The target is a sigma-70 family RNA polymerase sigma factor from Enterococcus cecorum.

Target sequence: MKFEWLQDYMEMQNHIAYLKKNLVRTERELWRWTYGDLSKIKLEKGSRATRLEEIIESLKQEIEITENRILDIEQFIYSLDGLESQIVRMKYIENKSLKEIAEITGYEYGYIRVKHASIKRTINFANSYREKIESKNVT

Starting minibinder: SRRTRLKQKKISLGFTVLGAAIMIIKLNAAIPSASGEEKEKLEKQKEKYEEMALNASKRYFKVKEELAQ

Nothing was tested at the bench, so every structure and outcome here is a model's prediction.

## Round 1: positions 10 and 25

Replacing binder lysine 10 with leucine and isoleucine 25 with leucine brought a predicted loss, and the starting design stayed the running best. Both positions lay on the first helix. Lys10 had formed salt bridges with the target's Glu4 and Asp8, whereas uncharged leucine only grazed its Trp5. Leu25 still rested against target Ile119 and Thr122, and added Glu84. Elsewhere, binder Lys7 paired with Asp8, but binder Tyr60 lost its hydrogen bond to Glu4. The missing charge was a likely cause, though neither replacement was tested alone.

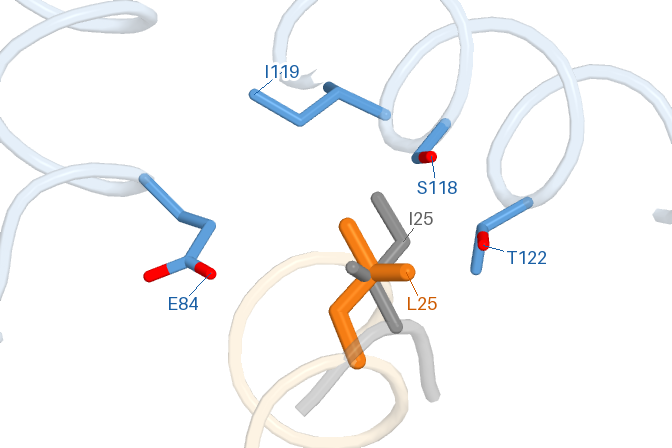
Isoleucine 25 to leucine near target Glu84, Ile119 and Thr122, with the old side chain gray, the new one orange and target residues blue. Throughout, dashed lines are the polar contacts of just the one model drawn; only those that persist from model to model count as bonds in the text.

## Round 2: positions 11 and 15

Isoleucine 11 to arginine, with phenylalanine 15 to leucine, was far inferior by the score. A helical turn apart, the original residues had covered a largely hydrophobic patch: Ile11 met the target's Asp8, Tyr9 and Ile73, and Phe15 its Trp5, Tyr9, Ile73, Ile77 and Ile93. The variant could not be placed reliably. Either the added charge or the missing ring could have been responsible.

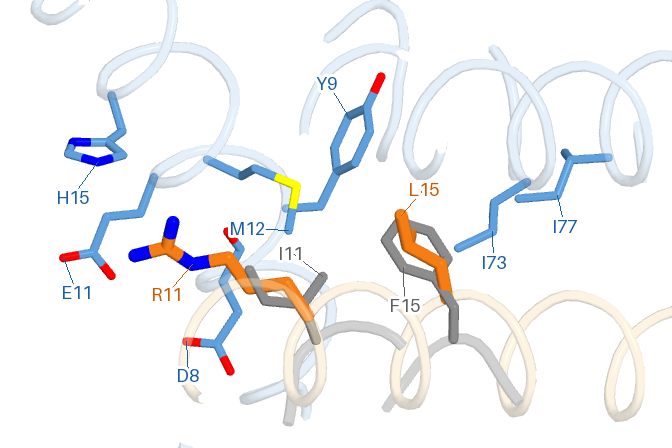
Isoleucine 11 to arginine and phenylalanine 15 to leucine, with target Asp8, Tyr9, Ile73 and Ile77.

## Round 3: positions 57 and 61

Changing serine 57 to alanine and phenylalanine 61 to methionine left the score essentially level, and the pair was not kept. On the binder's second helix, Ala57 lay against target Arg130 and Met61 against target Glu134, just as their predecessors had. Neither the hydroxyl nor the ring seemed essential here.

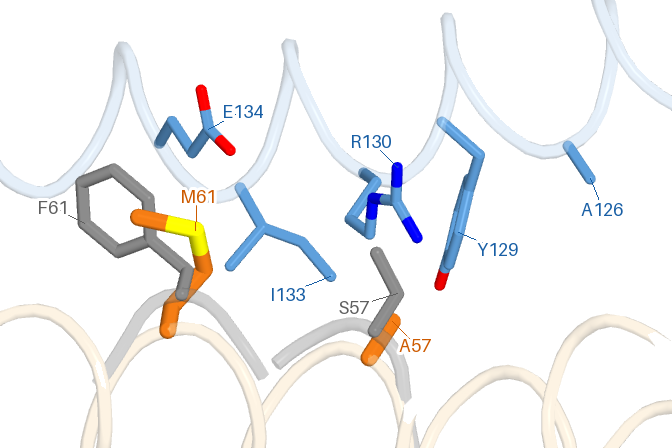
Serine 57 to alanine and phenylalanine 61 to methionine, beside target Arg130 and Glu134.

## Round 4: position 20

Alanine 20 to leucine produced a predicted gain and became the running best. Alanine's methyl group, on the first helix, had hardly reached the target's Phe76. The longer leucine settled against that ring, probably burying hydrophobic surface that had been left open. Binder Lys10 also packed against target Glu4.

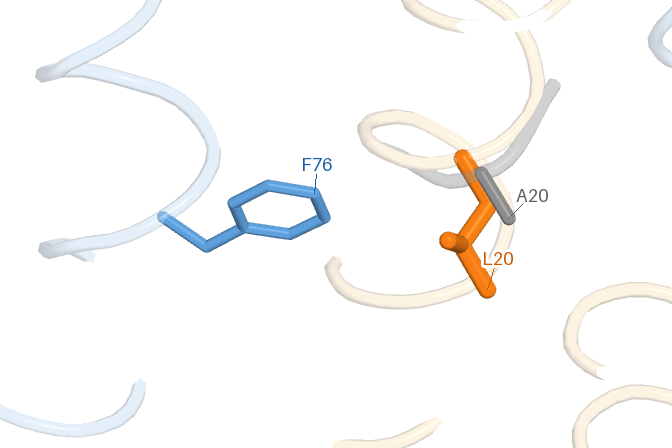
Alanine 20 to leucine, next to target Phe76.

## Round 5: position 15

A large predicted loss followed when phenylalanine 15 became serine. The binder's ring had nestled among the target's Trp5, Tyr9, Ile73, Ile77 and Ile93, and without it no dependable binding arrangement emerged. Small, polar serine presumably left that hydrophobic pocket empty.

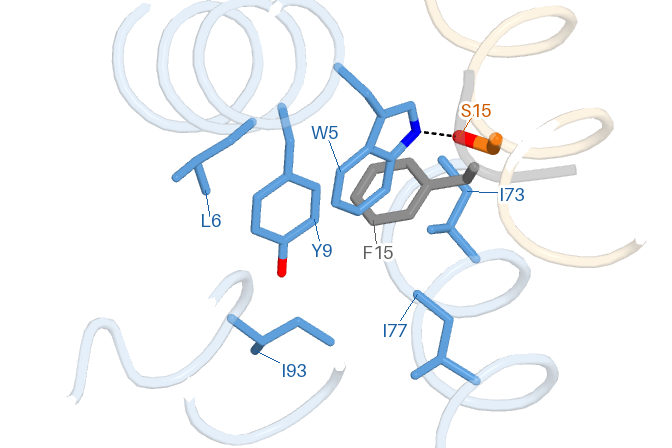
Phenylalanine 15 to serine, amid target Trp5, Tyr9, Ile73, Ile77 and Ile93.

## Round 6: position 15

Phenylalanine 15 to leucine, this time alone, was far inferior to the running best by the score. The binder's position on the target again became uncertain. Leucine is hydrophobic, but it lacks the broad, flat face that had met target Trp5 and Tyr9. This replacement could by itself have accounted for round 2.

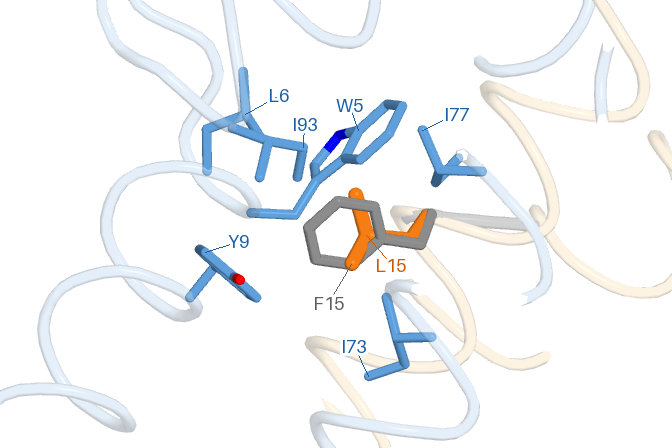
Phenylalanine 15 to leucine, with target Trp5, Tyr9 and Ile77 nearby.

## Round 7: position 15

With phenylalanine 15 changed to isoleucine, the predicted loss was large. No trustworthy complex was found, so moving the side chain's branch closer to the backbone did not help. The target's pocket appeared to need the size or aromatic shape of phenylalanine as well as its greasiness.

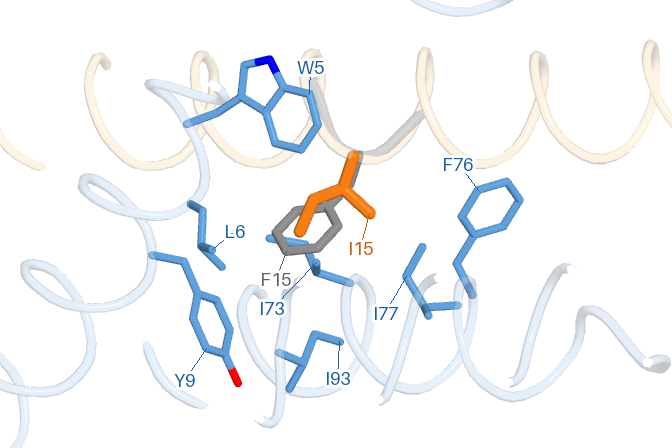
Phenylalanine 15 to isoleucine, among target Trp5, Tyr9, Ile73 and Ile93.

## Round 8: positions 15 and 64

Combining phenylalanine 15 to serine with lysine 64 to glutamate gave a steep predicted loss. Lys64, on the second helix, had leaned on target Glu4, where another acid might be repelled. The model could not settle on a placement, but Ser15 alone had done the same, so the effect of Glu64 remained unknown.

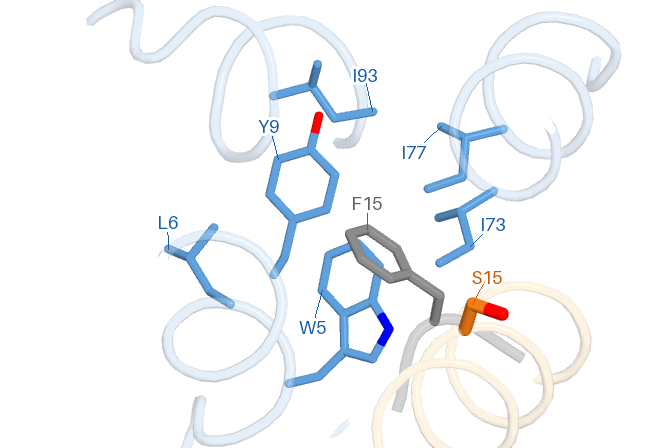
Phenylalanine 15 to serine, facing target Trp5, Tyr9 and Ile73.

## Round 9: position 11

By the score, isoleucine 11 to serine was markedly inferior. Serine kept contact with target Asp8 and hydrogen-bonded to the backbone of Trp5 and Tyr9, but gave up the packing against Tyr9 and Ile73. Binder Arg5 and Lys7 found salt bridges to target Glu62 and Glu11, respectively, while binder Tyr60 lost its bond to Glu4. The new polar contacts apparently could not make up for isoleucine's hydrophobic bulk.

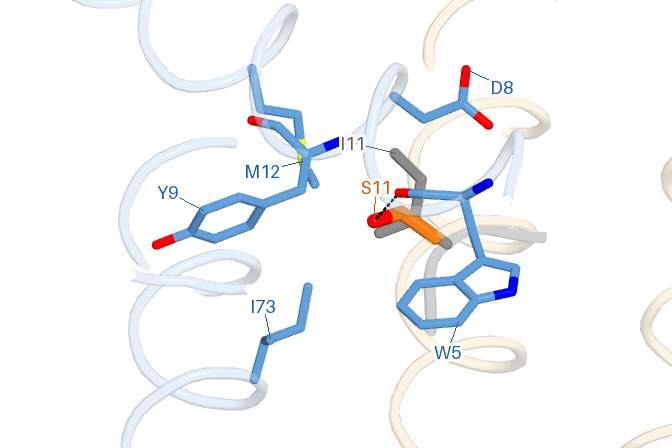
Isoleucine 11 to serine, with target Trp5, Asp8, Tyr9 and Ile73.

## Round 10: position 10

Swapping lysine 10 for glutamate led to a heavy predicted loss. The lysine had packed against the target's Glu4 and Trp5 and paired its charge with Glu4 and Asp8. The variant had no reliable docking position, plausibly because attraction to those acids had turned into repulsion. That agreed with the milder loss in round 1, where the charge was only removed.

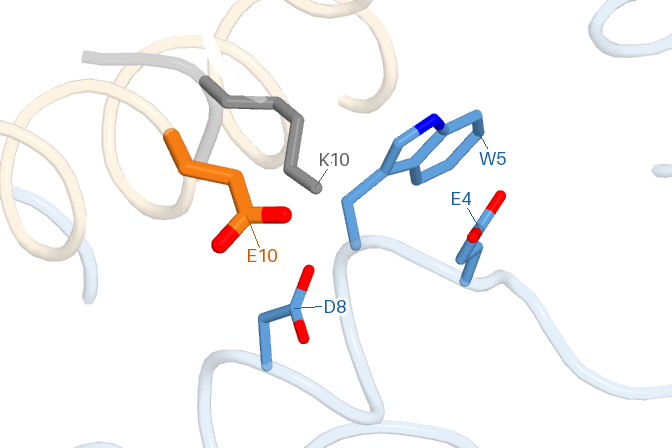
Lysine 10 to glutamate, opposite target Glu4, Trp5 and Asp8.

## Round 11: positions 7 and 11

Lysine 7 to glutamine together with isoleucine 11 to glutamate proved far inferior by the score. Lys7 had only brushed target Asp8 and Glu11, while Ile11 had sat firmly against target Asp8, Tyr9 and Ile73. How the variant would bind was unresolved. An acid on that partly hydrophobic surface, right beside Asp8, was the likelier problem, although the lost positive charge may have contributed.

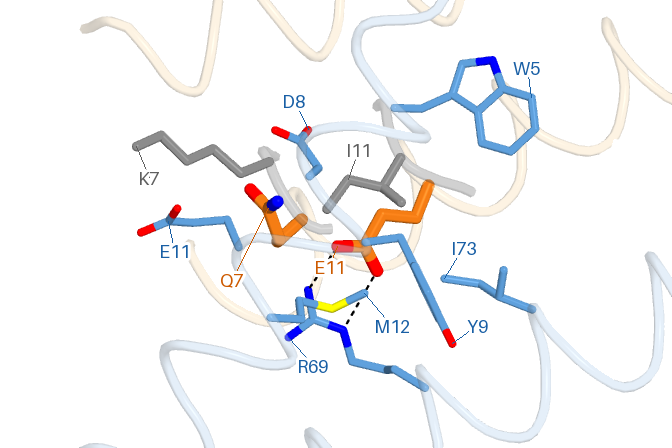
Lysine 7 to glutamine and isoleucine 11 to glutamate, near target Asp8, Tyr9, Glu11 and Ile73.

## Round 12: positions 26 and 54

The predicted loss was large for lysine 26 to threonine plus leucine 54 to glutamate. Lys26 had reached target Asp81, in a loop, with a salt bridge and a hydrogen bond to its backbone. The shorter threonine merely skimmed target Glu84. On the second helix, Leu54 had covered target Phe125 and Ala126, whereas glutamate lay against Tyr129. Losing either the loop attachment or the hydrophobic cover could have mattered.

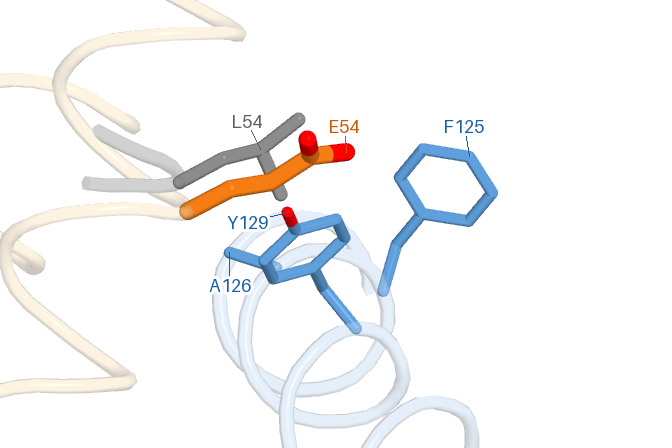
Leucine 54 to glutamate, beside target Phe125, Ala126 and Tyr129.

## Round 13: positions 8 and 65

Glutamine 8 to methionine, paired with glutamate 65 to leucine, was inferior by a wide margin in the score. Methionine kept the packing against target Met12 and Arg69 and added Ile70, but lost glutamine's hydrogen bond to Arg69. Binder position 65 had no lasting contact with the target in either form. The lost bond may have counted, but the contacts did not readily explain so large a drop.

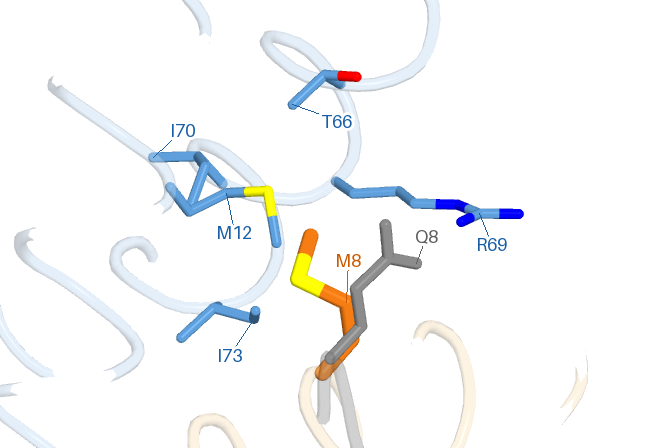
Glutamine 8 to methionine, with target Met12, Arg69 and Ile70.

## Round 14: positions 14 and 54

Turning glycine 14 into alanine and leucine 54 into lysine caused a major predicted loss. The model could not locate this binder with confidence. Gly14 had made only glancing contact with target Trp5, and an added methyl group might have crowded that ring. Lysine put a charge where leucine had met target Phe125 and Ala126, as glutamate had in round 12, but neither round isolated position 54.

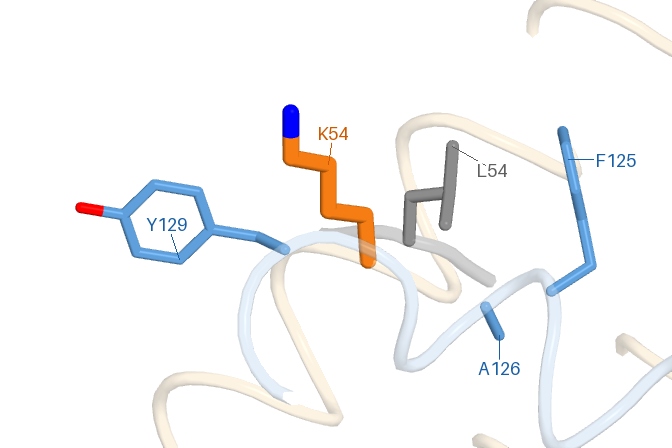
Leucine 54 to lysine, near target Phe125, Ala126 and Tyr129.

## Round 15: positions 10 and 17

Lysine 10 to arginine with valine 17 to leucine was superior by the score, and both joined Leu20 in the running best. Arginine preserved the salt bridges to target Glu4 and Asp8, and its guanidinium group may have spanned them better. Val17 had lightly touched target Ala126 and Asn127, and leucine was similarly marginal against Ile123 and Asn127. Elsewhere, binder Lys7 gained packing against target Asp8 and a salt bridge to Glu11, and binder Leu18 reached target Tyr92. The credit could not be divided between the replacements.

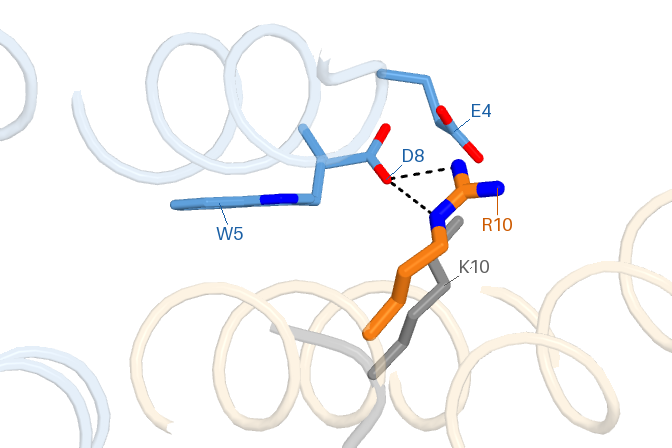
Lysine 10 to arginine, facing target Glu4, Trp5 and Asp8.

## Round 16: positions 18 and 61

A large predicted loss came from leucine 18 to valine and phenylalanine 61 to histidine. Leu18 had fitted among the target's Trp5, Val88, Tyr92 and Ile123, and the shorter valine traded Tyr92 for Ile77. Phe61 had packed against target Asn127 and Arg130, whereas histidine hydrogen-bonded to the Asn127 backbone. Binder Ser57 also let go of Arg130, and binder Leu54 of target Ile133. A less well filled pocket, a loosened second helix or both could have been to blame.

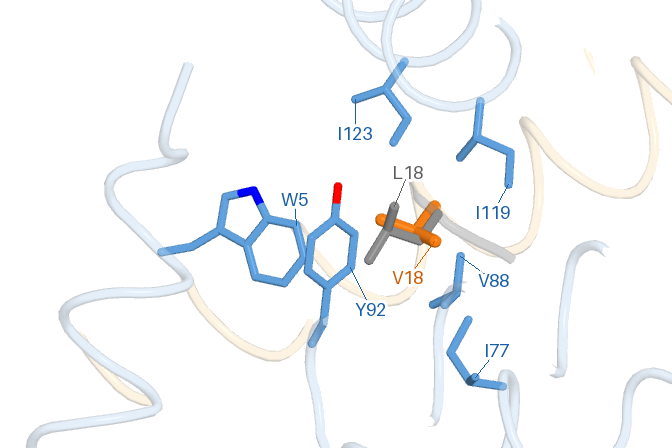
Leucine 18 to valine, among target Trp5, Ile77, Val88, Tyr92 and Ile123.

## Round 17: positions 15 and 18

Phenylalanine 15 to methionine alongside leucine 18 to arginine was far inferior by the score. No credible placement remained for the binder. Methionine removed the ring from the pocket by target Trp5 and Tyr9, and arginine brought a charge to the hydrophobic site by target Val88 and Ile123. Either might have been enough.

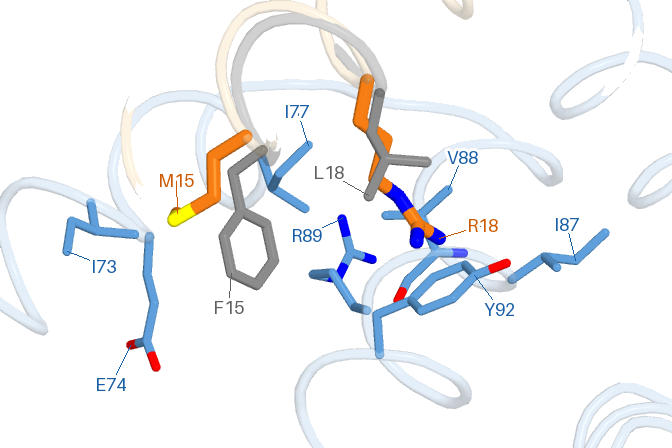
Phenylalanine 15 to methionine and leucine 18 to arginine, laid onto the earlier design's pose near target Ile73, Ile77, Val88 and Tyr92.

## What the target wants

The best design overall came from round 15 and carried Arg10, Leu17 and Leu20. It was far superior to the start by the score, with a confidently predicted interface.

Final sequence: SRRTRLKQKRISLGFTLLGLAIMIIKLNAAIPSASGEEKEKLEKQKEKYEEMALNASKRYFKVKEELAQ

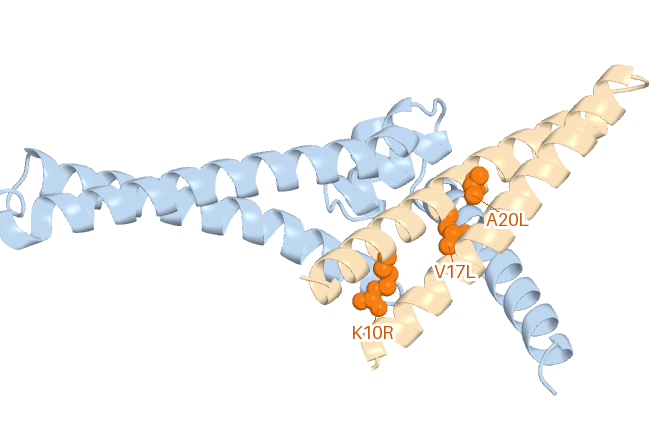
The final complex, with the target pale blue, the binder pale orange and side chains that differ from the start as orange spheres.

The predictions favored a hydrophobic core on the binder's first helix. Phe15 belonged in the pocket around target Trp5, Tyr9 and Ile77, with Ile11 beside it and Leu20 against target Phe76. Leu18 also looked worth keeping, though it was never changed alone.

Around that core, they favored a positive charge at binder position 10, facing target Glu4 and Asp8, with arginine in the best design. Paired replacements gave weaker support for binder Gln8 at target Arg69, Lys26 at the Asp81 loop and a hydrophobic residue at position 54. Binder positions 57 and 61 tolerated alanine and methionine.

The clearest things to avoid, according to the predictions, were a smaller, nonaromatic side chain at binder position 15, trading the hydrophobic bulk at position 11 for polarity, and an acid at position 10.